The target is a pyridoxamine 5'-phosphate oxidase family protein from Actinomycetota.

Target sequence: MTAPDQTPRTPRDDTGLDRSGLDDTGLEVLDVEACIARLARTPIGRMAFVEDGRLTVLPVTYGWHEGGIVFRTLHGGKLSAAAHREEVAFEVDEWDADHHTGWSVLVRGTARVVTDWAEREELEQSGVVAWAKERWRDRWVRIEPDEITGRRIP

Starting minibinder: MERFTPTPEVNGRLRYARVTLTDRRTGETYAVVAMVDAQGRPLRMLFMSKLPAELRAELKRAGEEALRRYAAAAQ

Here is the predicted structure of the unmutated complex.
Amino acid sequence: MTAPDQTPRTPRDDTGLDRSGLDDTGLEVLDVEACIARLARTPIGRMAFVEDGRLTVLPVTYGWHEGGIVFRTLHGGKLSAAAHREEVAFEVDEWDADHHTGWSVLVRGTARVVTDWAEREELEQSGVVAWAKERWRDRWVRIEPDEITGRRIP
Amino acid sequence: MERFTPTPEVNGRLRYARVTLTDRRTGETYAVVAMVDAQGRPLRMLFMSKLPAELRAELKRAGEEALRRYAAAAQ
Repeated sequence: MTAPDQTPRTPRDDTGLDRSGLDDTGLEVLDVEACIARLARTPIGRMAFVEDGRLTVLPVTYGWHEGGIVFRTLHGGKLSAAAHREEVAFEVDEWDADHHTGWSVLVRGTARVVTDWAEREELEQSGVVAWAKERWRDRWVRIEPDEITGRRIP
Repeated sequence: MERFTPTPEVNGRLRYARVTLTDRRTGETYAVVAMVDAQGRPLRMLFMSKLPAELRAELKRAGEEALRRYAAAAQ
């Protein structure tokens, strides 16, 4: 080889990786658009949070609504992280064991209980699936994303 | 003089936007992403963990301003 590759690199995106598309382990890095599309179509995820000093993971059925993650909880939404507006992580994946392929998306953000009447009404009309159906007592929890990252096994 | 020339692209269905920001001095381009409302106004800029902190702040500000102008022009 007589010269190194001098091709200019393409724009950096908000993942911070060069346009190679692969991380250090060889997994394909999903851009944010691909991550959001997967969040929007995959109905089960896991919220990770700290409650009373203990790490907890809660599986939920959720929706992607107005740029955030929403789900219902019983008894007024008394999840500690949501009541205190704490940082949480949210993970969604799909896996095909037969073909050894799949993807995961990680969201870091802040959880809150939805208390505003107009926002609650909008969510009630959104069609987001809920596990509990005592509807006048349910509370909505919303995770506002701060960071969205994803990986795929090609 | 503004450092970046912005090109916003709003996805109204999924309520996010991508703003491509071209540095006028170097020609380098960056992309930032925001969650937006129905009018395209920025609600929250997403975290960009792989860039120096000062550059992240500049890109965040430039992206937010570009989206506000985009939304105002669409009225």

All structures and binding effects here are evaluated in silico by a model, not measured.

## Step 1: R15N/A31Y

Q: What does R15N/A31Y, in the binder's second and third strands, do to the starting design?

A: It is predicted to improve binding greatly and becomes the reference. The start has no reliable docking position. Now binder Asn15 rests against the target's Glu66 and Gly67 and hydrogen-bonds to the Gly67 backbone, while Tyr31 makes no lasting contact. This points toward Asn15, though the pair cannot separate the two effects.

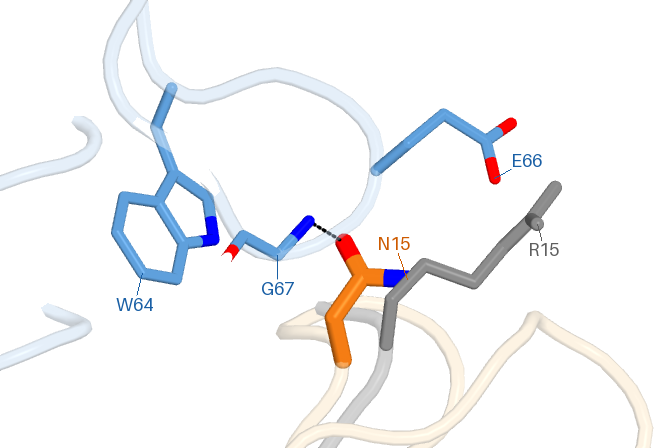
R15N beside target Trp64, Glu66 and Gly67, with the old side chain gray, the new one orange and target residues blue. Each close-up shows one of several predicted models, with close polar atoms joined by dashes; a bond that most other predictions lack is treated as absent in the text.

## Step 2: L14N

Q: How does L14N, in a binder loop, compare?

A: It underperforms badly in silico and is dropped. Leu14 lies against the target's helical Ile36 and Ala37, and its backbone hydrogen-bonds to target Trp64. With asparagine, no convincing complex remains, probably because a polar amide suits this nonpolar patch poorly.

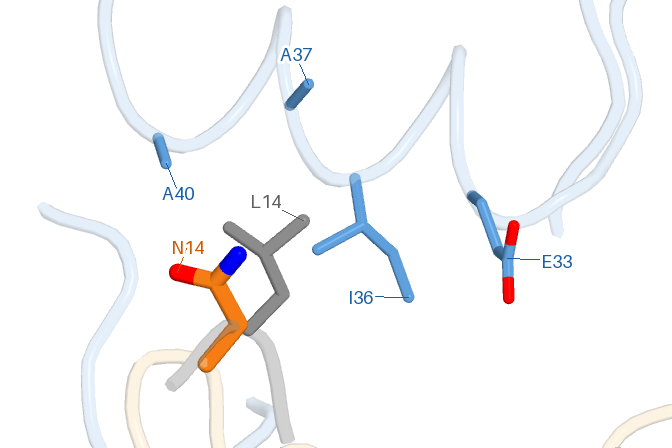
L14N with target Glu33, Ile36, Ala37 and Ala40.

## Step 3: M35Y/K50H

Q: What happens with M35Y/K50H, which puts rings in the third strand and a loop?

A: The pair is predicted to be very damaging, so the reference stands. Binder Met35 nestles among target Ile36, Trp64, Gly67 and Ile148, and Lys50 touches target Asp13, Asp14 and Thr15. The variant has no dependable placement. Tyrosine may be too rigid, or the lysine's charge may be missed near the aspartates.

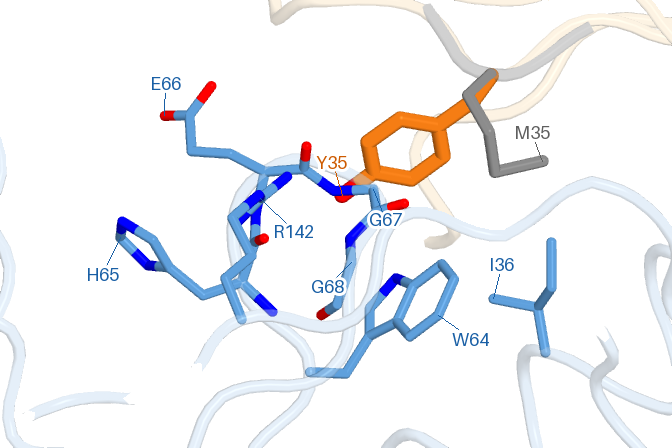
M35Y laid onto the earlier pose, near target Ile36, Trp64 and Gly67.

## Step 4: R44A/F47K

Q: What about R44A/F47K, which removes a positive charge from the fourth strand and adds one in a loop?

A: This outperforms the reference in silico and replaces it, with a shifted pose. Binder Arg44 has a salt bridge to target Glu144 and a hydrogen bond to the Pro145 backbone; Ala44 keeps neither. Lys47 retains Phe47's backbone-to-backbone hydrogen bond with target Asp146, but trades packing on Glu147 for packing and a salt bridge with Asp146. Lysine plausibly suits this acidic spot, though either substitution could supply the gain.

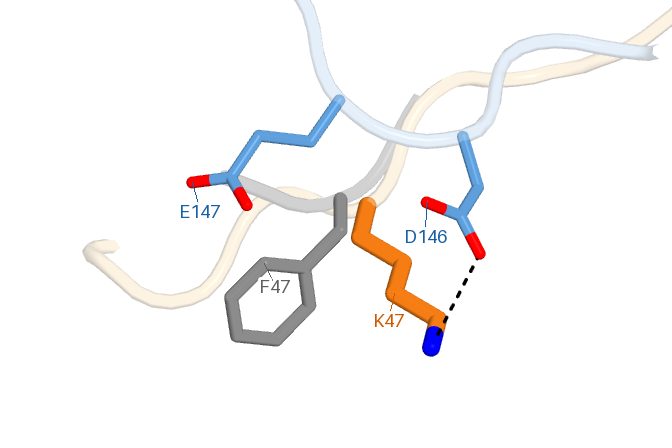
F47K with target Asp146 and Glu147.

## Step 5: N11Y/K47H

Q: Is N11Y/K47H, in the first strand and at the new lysine, tolerated?

A: No, it is predicted to impair binding severely and is discarded. Binder Asn11 hydrogen-bonds to target Glu33, and Lys47 pairs with target Asp146. With both replaced, the docking becomes uncertain. Tyrosine is much bulkier than asparagine and histidine is mostly uncharged, so either could be responsible.

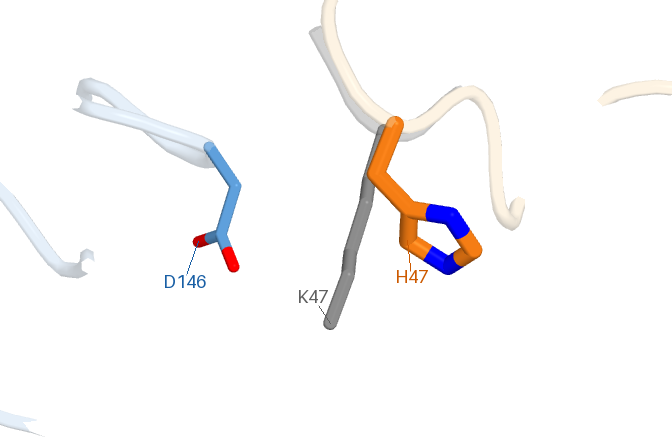
K47H laid onto the earlier pose, beside target Asp146.

## Step 6: N15F/K47R

Q: How does N15F/K47R fare?

A: It falls far below the reference in silico and is not kept. Binder Asn15 by now hydrogen-bonds to the backbones of both target Glu66 and Gly67, which a phenylalanine side chain cannot do. Arginine preserves the charge at 47 but changes its shape and reach. The model finds no trustworthy complex.

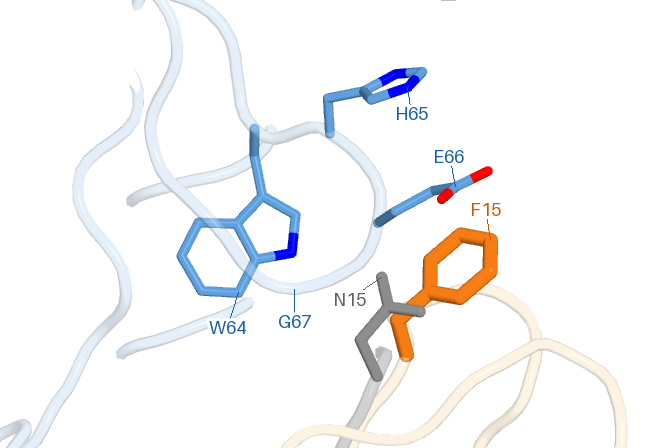
N15F with target Trp64, His65, Glu66 and Gly67.

## Step 7: L14V/L46F

Q: What comes of L14V/L46F, which keeps two loop positions hydrophobic?

A: A large loss of binding is predicted, leaving the reference unchanged. Binder Leu14 covers target Ile36 and Ala37, while Leu46 fits among target Val32, Pro145, Asp146 and Ile148. Shrinking one and enlarging the other leaves no settled pose, suggesting that shape matters at one or both sites.

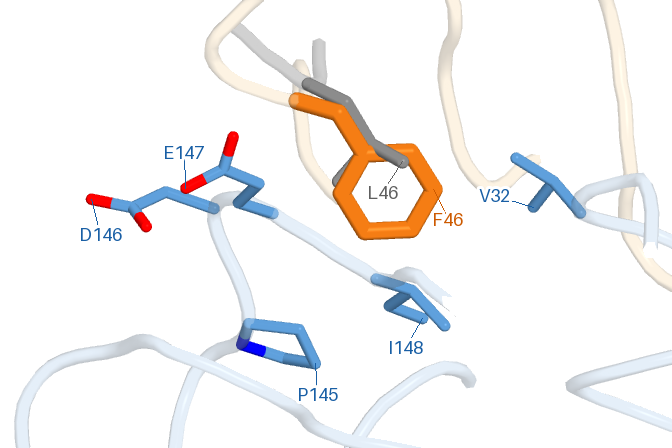
L46F with target Val32 and Pro145 through Ile148.

## Step 8: L14I/V33I

Q: Do the conservative substitutions L14I/V33I make a difference?

A: Yes, they are predicted to be highly damaging and are set aside. The reference's contacts, Leu14 with the target helix and Val33 with target Val32, give way to uncertain docking. Isoleucine branches nearer the backbone than leucine and is larger than valine, so either fit might be disturbed.

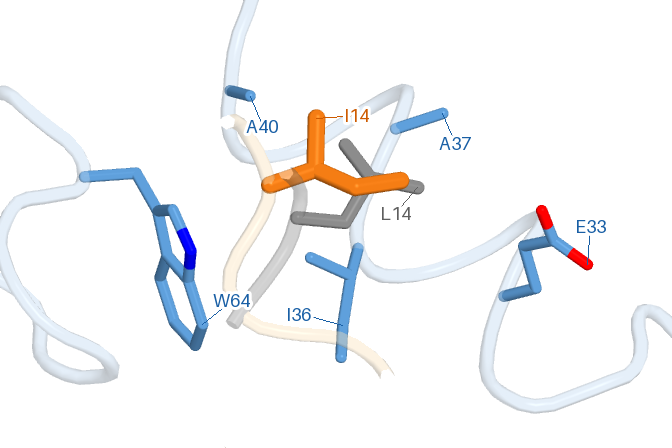
L14I with target Glu33, Ile36, Ala37, Ala40 and Trp64.

## Step 9: L43K/K47I

Q: What if L43K/K47I puts a lysine in the fourth strand and removes the one at 47?

A: The variant underperforms heavily in silico and is dropped. Binder Leu43 leans on target Glu66, so lysine might seem a natural partner, yet no reliable complex emerges. Isoleucine at 47 cannot form a salt bridge with target Asp146, which may mask any benefit at 43.

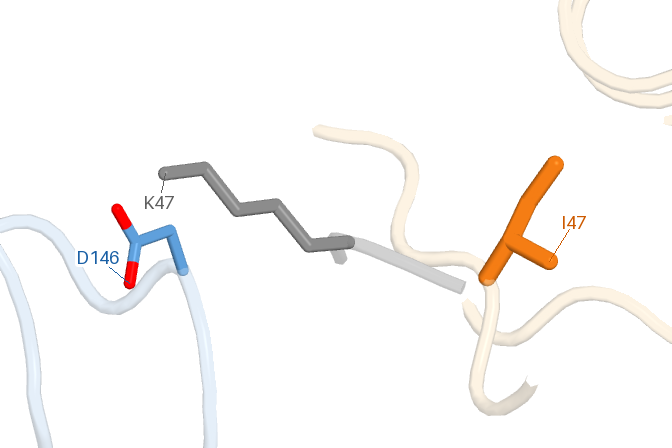
K47I laid onto the earlier pose, beside target Asp146.

## Step 10: V33D

Q: What does V33D do in the binder's third strand?

A: It is predicted to impair binding sharply, and valine stays. Binder Val33 meets target Val32 in a nonpolar contact, and with aspartate the binder has no clear placement. Aspartate is costly to bury and a poor strand former, so both interface and fold may suffer.

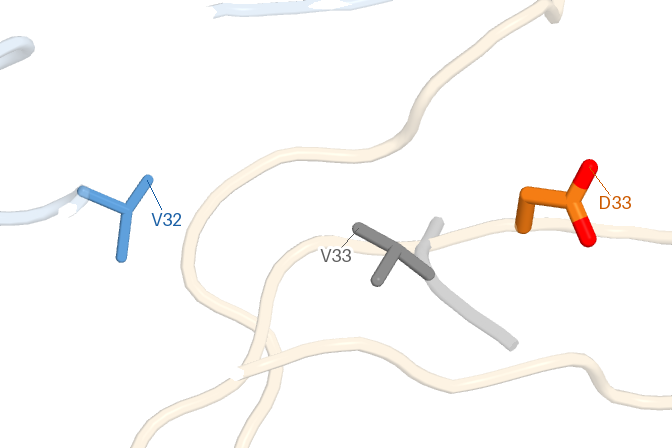
V33D with target Val32.

## Step 11: Y31A

Q: What follows when Y31A restores the starting residue?

A: The reversal is predicted to be advantageous and gives the new reference. Neither side chain holds a steady contact with the target, so contacts do not explain the gain. The pose shifts, and binder Lys47 keeps its packing and backbone bond with target Asp146 but no longer shows the salt bridge. Since tyrosine is dispensable here, Asn15 is the likelier source of the first step's gain.

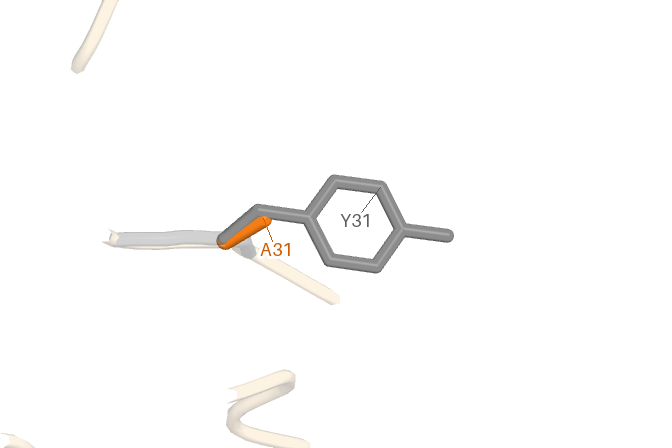
Y31A, with no target residue close enough to be drawn.

## Step 12: N11D

Q: How does N11D, which barely changes side-chain size, perform?

A: It is predicted to be strongly damaging and is not adopted. Binder Asn11 hydrogen-bonds to target Glu33, whereas aspartate puts a negative charge beside that glutamate. Trading a hydrogen-bond donor for repulsion probably accounts for the loss.

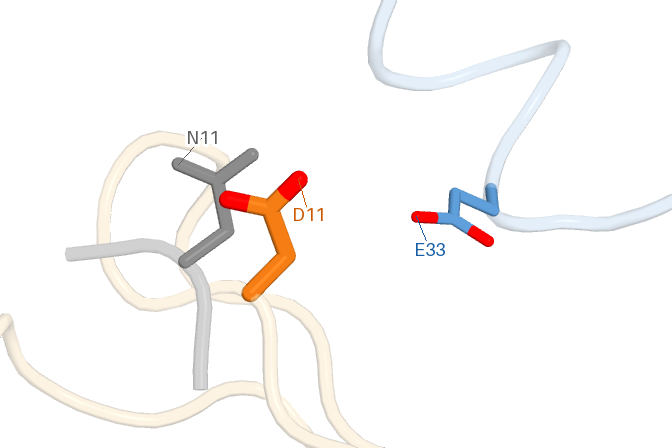
N11D with target Glu33.

## Step 13: D37L/L46M

Q: What is the effect of D37L/L46M, both in loops?

A: In silico it underperforms by a wide margin, so the reference holds. Binder Asp37 only grazes target Glu66, while Leu46 fills the site between target Val32 and Ile148. The variant docks unconvincingly. Methionine may fit that site less well, or Asp37 may support the binder's own loop.

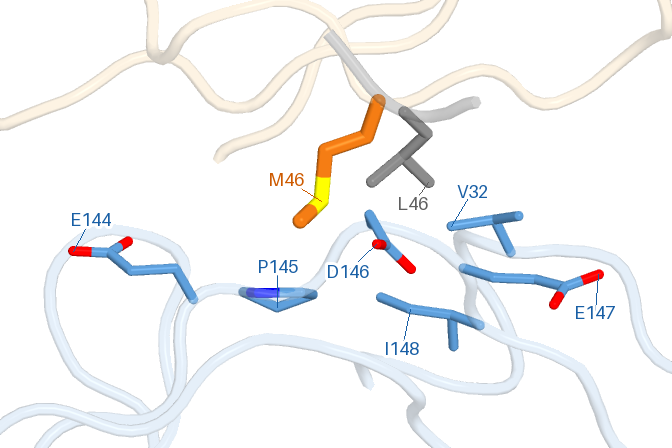
L46M laid onto the earlier pose, near target Val32, Pro145 and Ile148.

## Step 14: L46F/K47R

Q: What happens when L46F/K47R enlarges two neighboring residues?

A: Predicted binding is greatly impaired, and the pair is discarded. In a shifted pose, binder Phe46 keeps the leucine's partners and adds target Glu147. Arg47 retains the lysine's contacts and forms salt bridges with target Glu87 and Asp146. These additions do not explain the loss, and they show that more contacts need not mean better predicted binding.

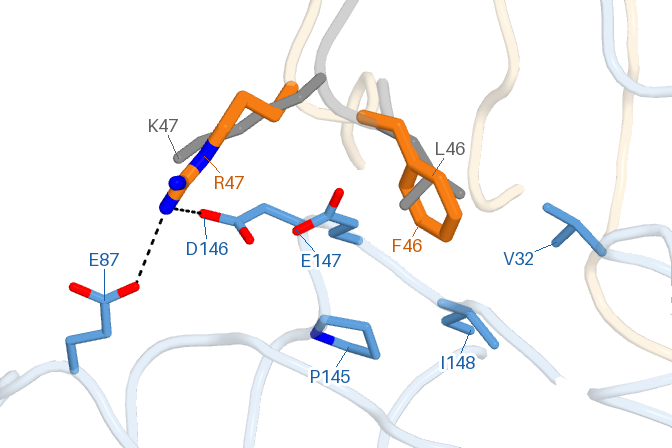
L46F/K47R with target Val32, Glu87 and Pro145 through Ile148.

## Step 15: N11S/L43M

Q: Is N11S/L43M, which keeps one position polar and the other nonpolar, tolerated?

A: No, a steep decline in binding is predicted, and the reference remains. Binder Asn11 bonds to target Glu33 and Leu43 rests on target Glu66, but the variant has no well-defined pose. Serine may be too short to reach its partner, or methionine may pack differently.

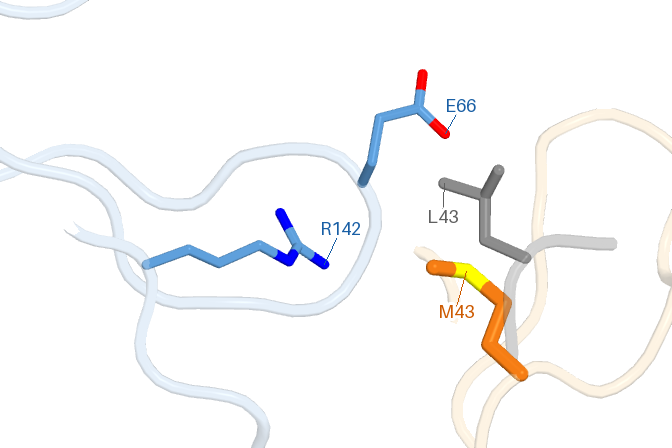
L43M with target Glu66 and Arg142.

## Step 16: M35R/L46I

Q: What does M35R/L46I do?

A: It underperforms markedly in silico and is not kept. Binder Arg35 gains a salt bridge to target Glu144 and hydrogen bonds to the Gly67 and Pro145 backbones. However, it gives up methionine's packing on target Ile36, Trp64 and Ile148 and approaches the like-charged Arg142. Ile46 only brushes the leucine's partners.

The pose shifts, costing the binder its Asn11 bond to Glu33, its Asn15 bond to Gly67 and its Lys47 packing on Asp146. The new polar contacts apparently cannot offset these losses.

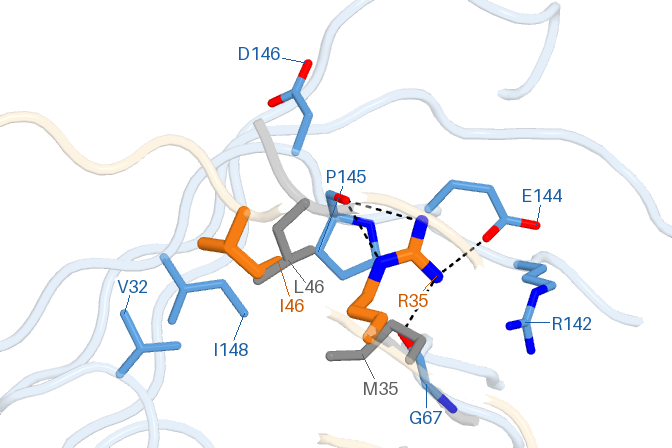
M35R/L46I with target Val32, Gly67, Arg142, Glu144, Pro145, Asp146 and Ile148.

## Step 17: N15Y/L46H

Q: How does N15Y/L46H compare with the reference?

A: It is predicted to be severely damaging and is dropped. Tyrosine replaces the binder's small amide at the target's Glu66–Gly67 loop, and histidine brings a polar ring to the site beside target Val32 and Ile148. Either mismatch could explain why no credible complex remains.

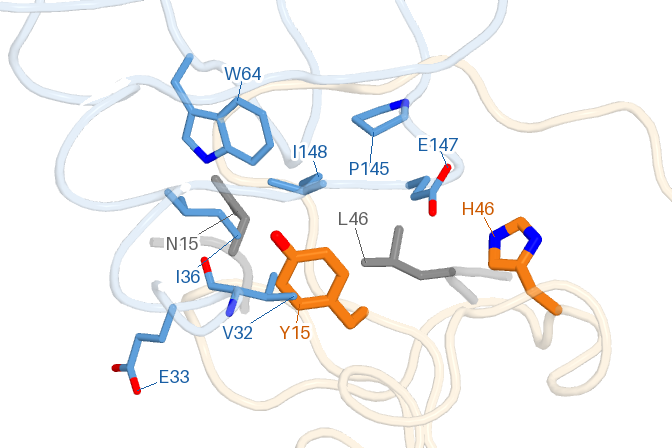
N15Y/L46H laid onto the earlier pose, near target Val32, Ile36, Trp64, Pro145 and Ile148.

## What the target wants

The best design is the reference from step 11, carrying R15N/R44A/F47K. It has a confidently modelled interface and far outperforms the start in silico.

Final minibinder: MERFTPTPEVNGRLNYARVTLTDRRTGETYAVVAMVDAQGRPLAMLKMSKLPAELRAELKRAGEEALRRYAAAAQ

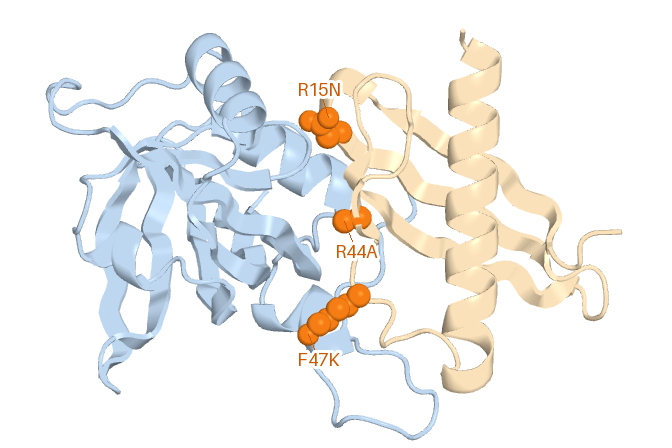
The final complex, with the target pale blue, the binder pale orange and side chains that differ from the start as orange spheres.

The predictions favor closely fitted nonpolar side chains over the target's Val32, Ile36, Ala37, Trp64 and Ile148. The binder supplies Leu14, Val33, Met35 and Leu46, along with the untested Tyr16 against target Val32, Glu33 and Ile36. Binder Leu43 adds packing on target Glu66.

At the polar contacts, they favor a neutral hydrogen-bond donor, Asn11, facing target Glu33, and a small amide, Asn15, against the backbone of target Glu66 and Gly67. Lys47 is the preferred residue beside target Asp146, although its salt bridge is absent from the final model. Alanine suffices at binder position 44 and beats tyrosine at 31.

The clearest things to avoid, each predicted from a single substitution, are a polar amide at binder position 14 and a negative charge at 11 or 33. Rings at 15, 35 or 46, arginine at 35 or 47, and even conservative hydrophobic swaps also look unfavorable, though they appear only in pairs and cannot be blamed individually.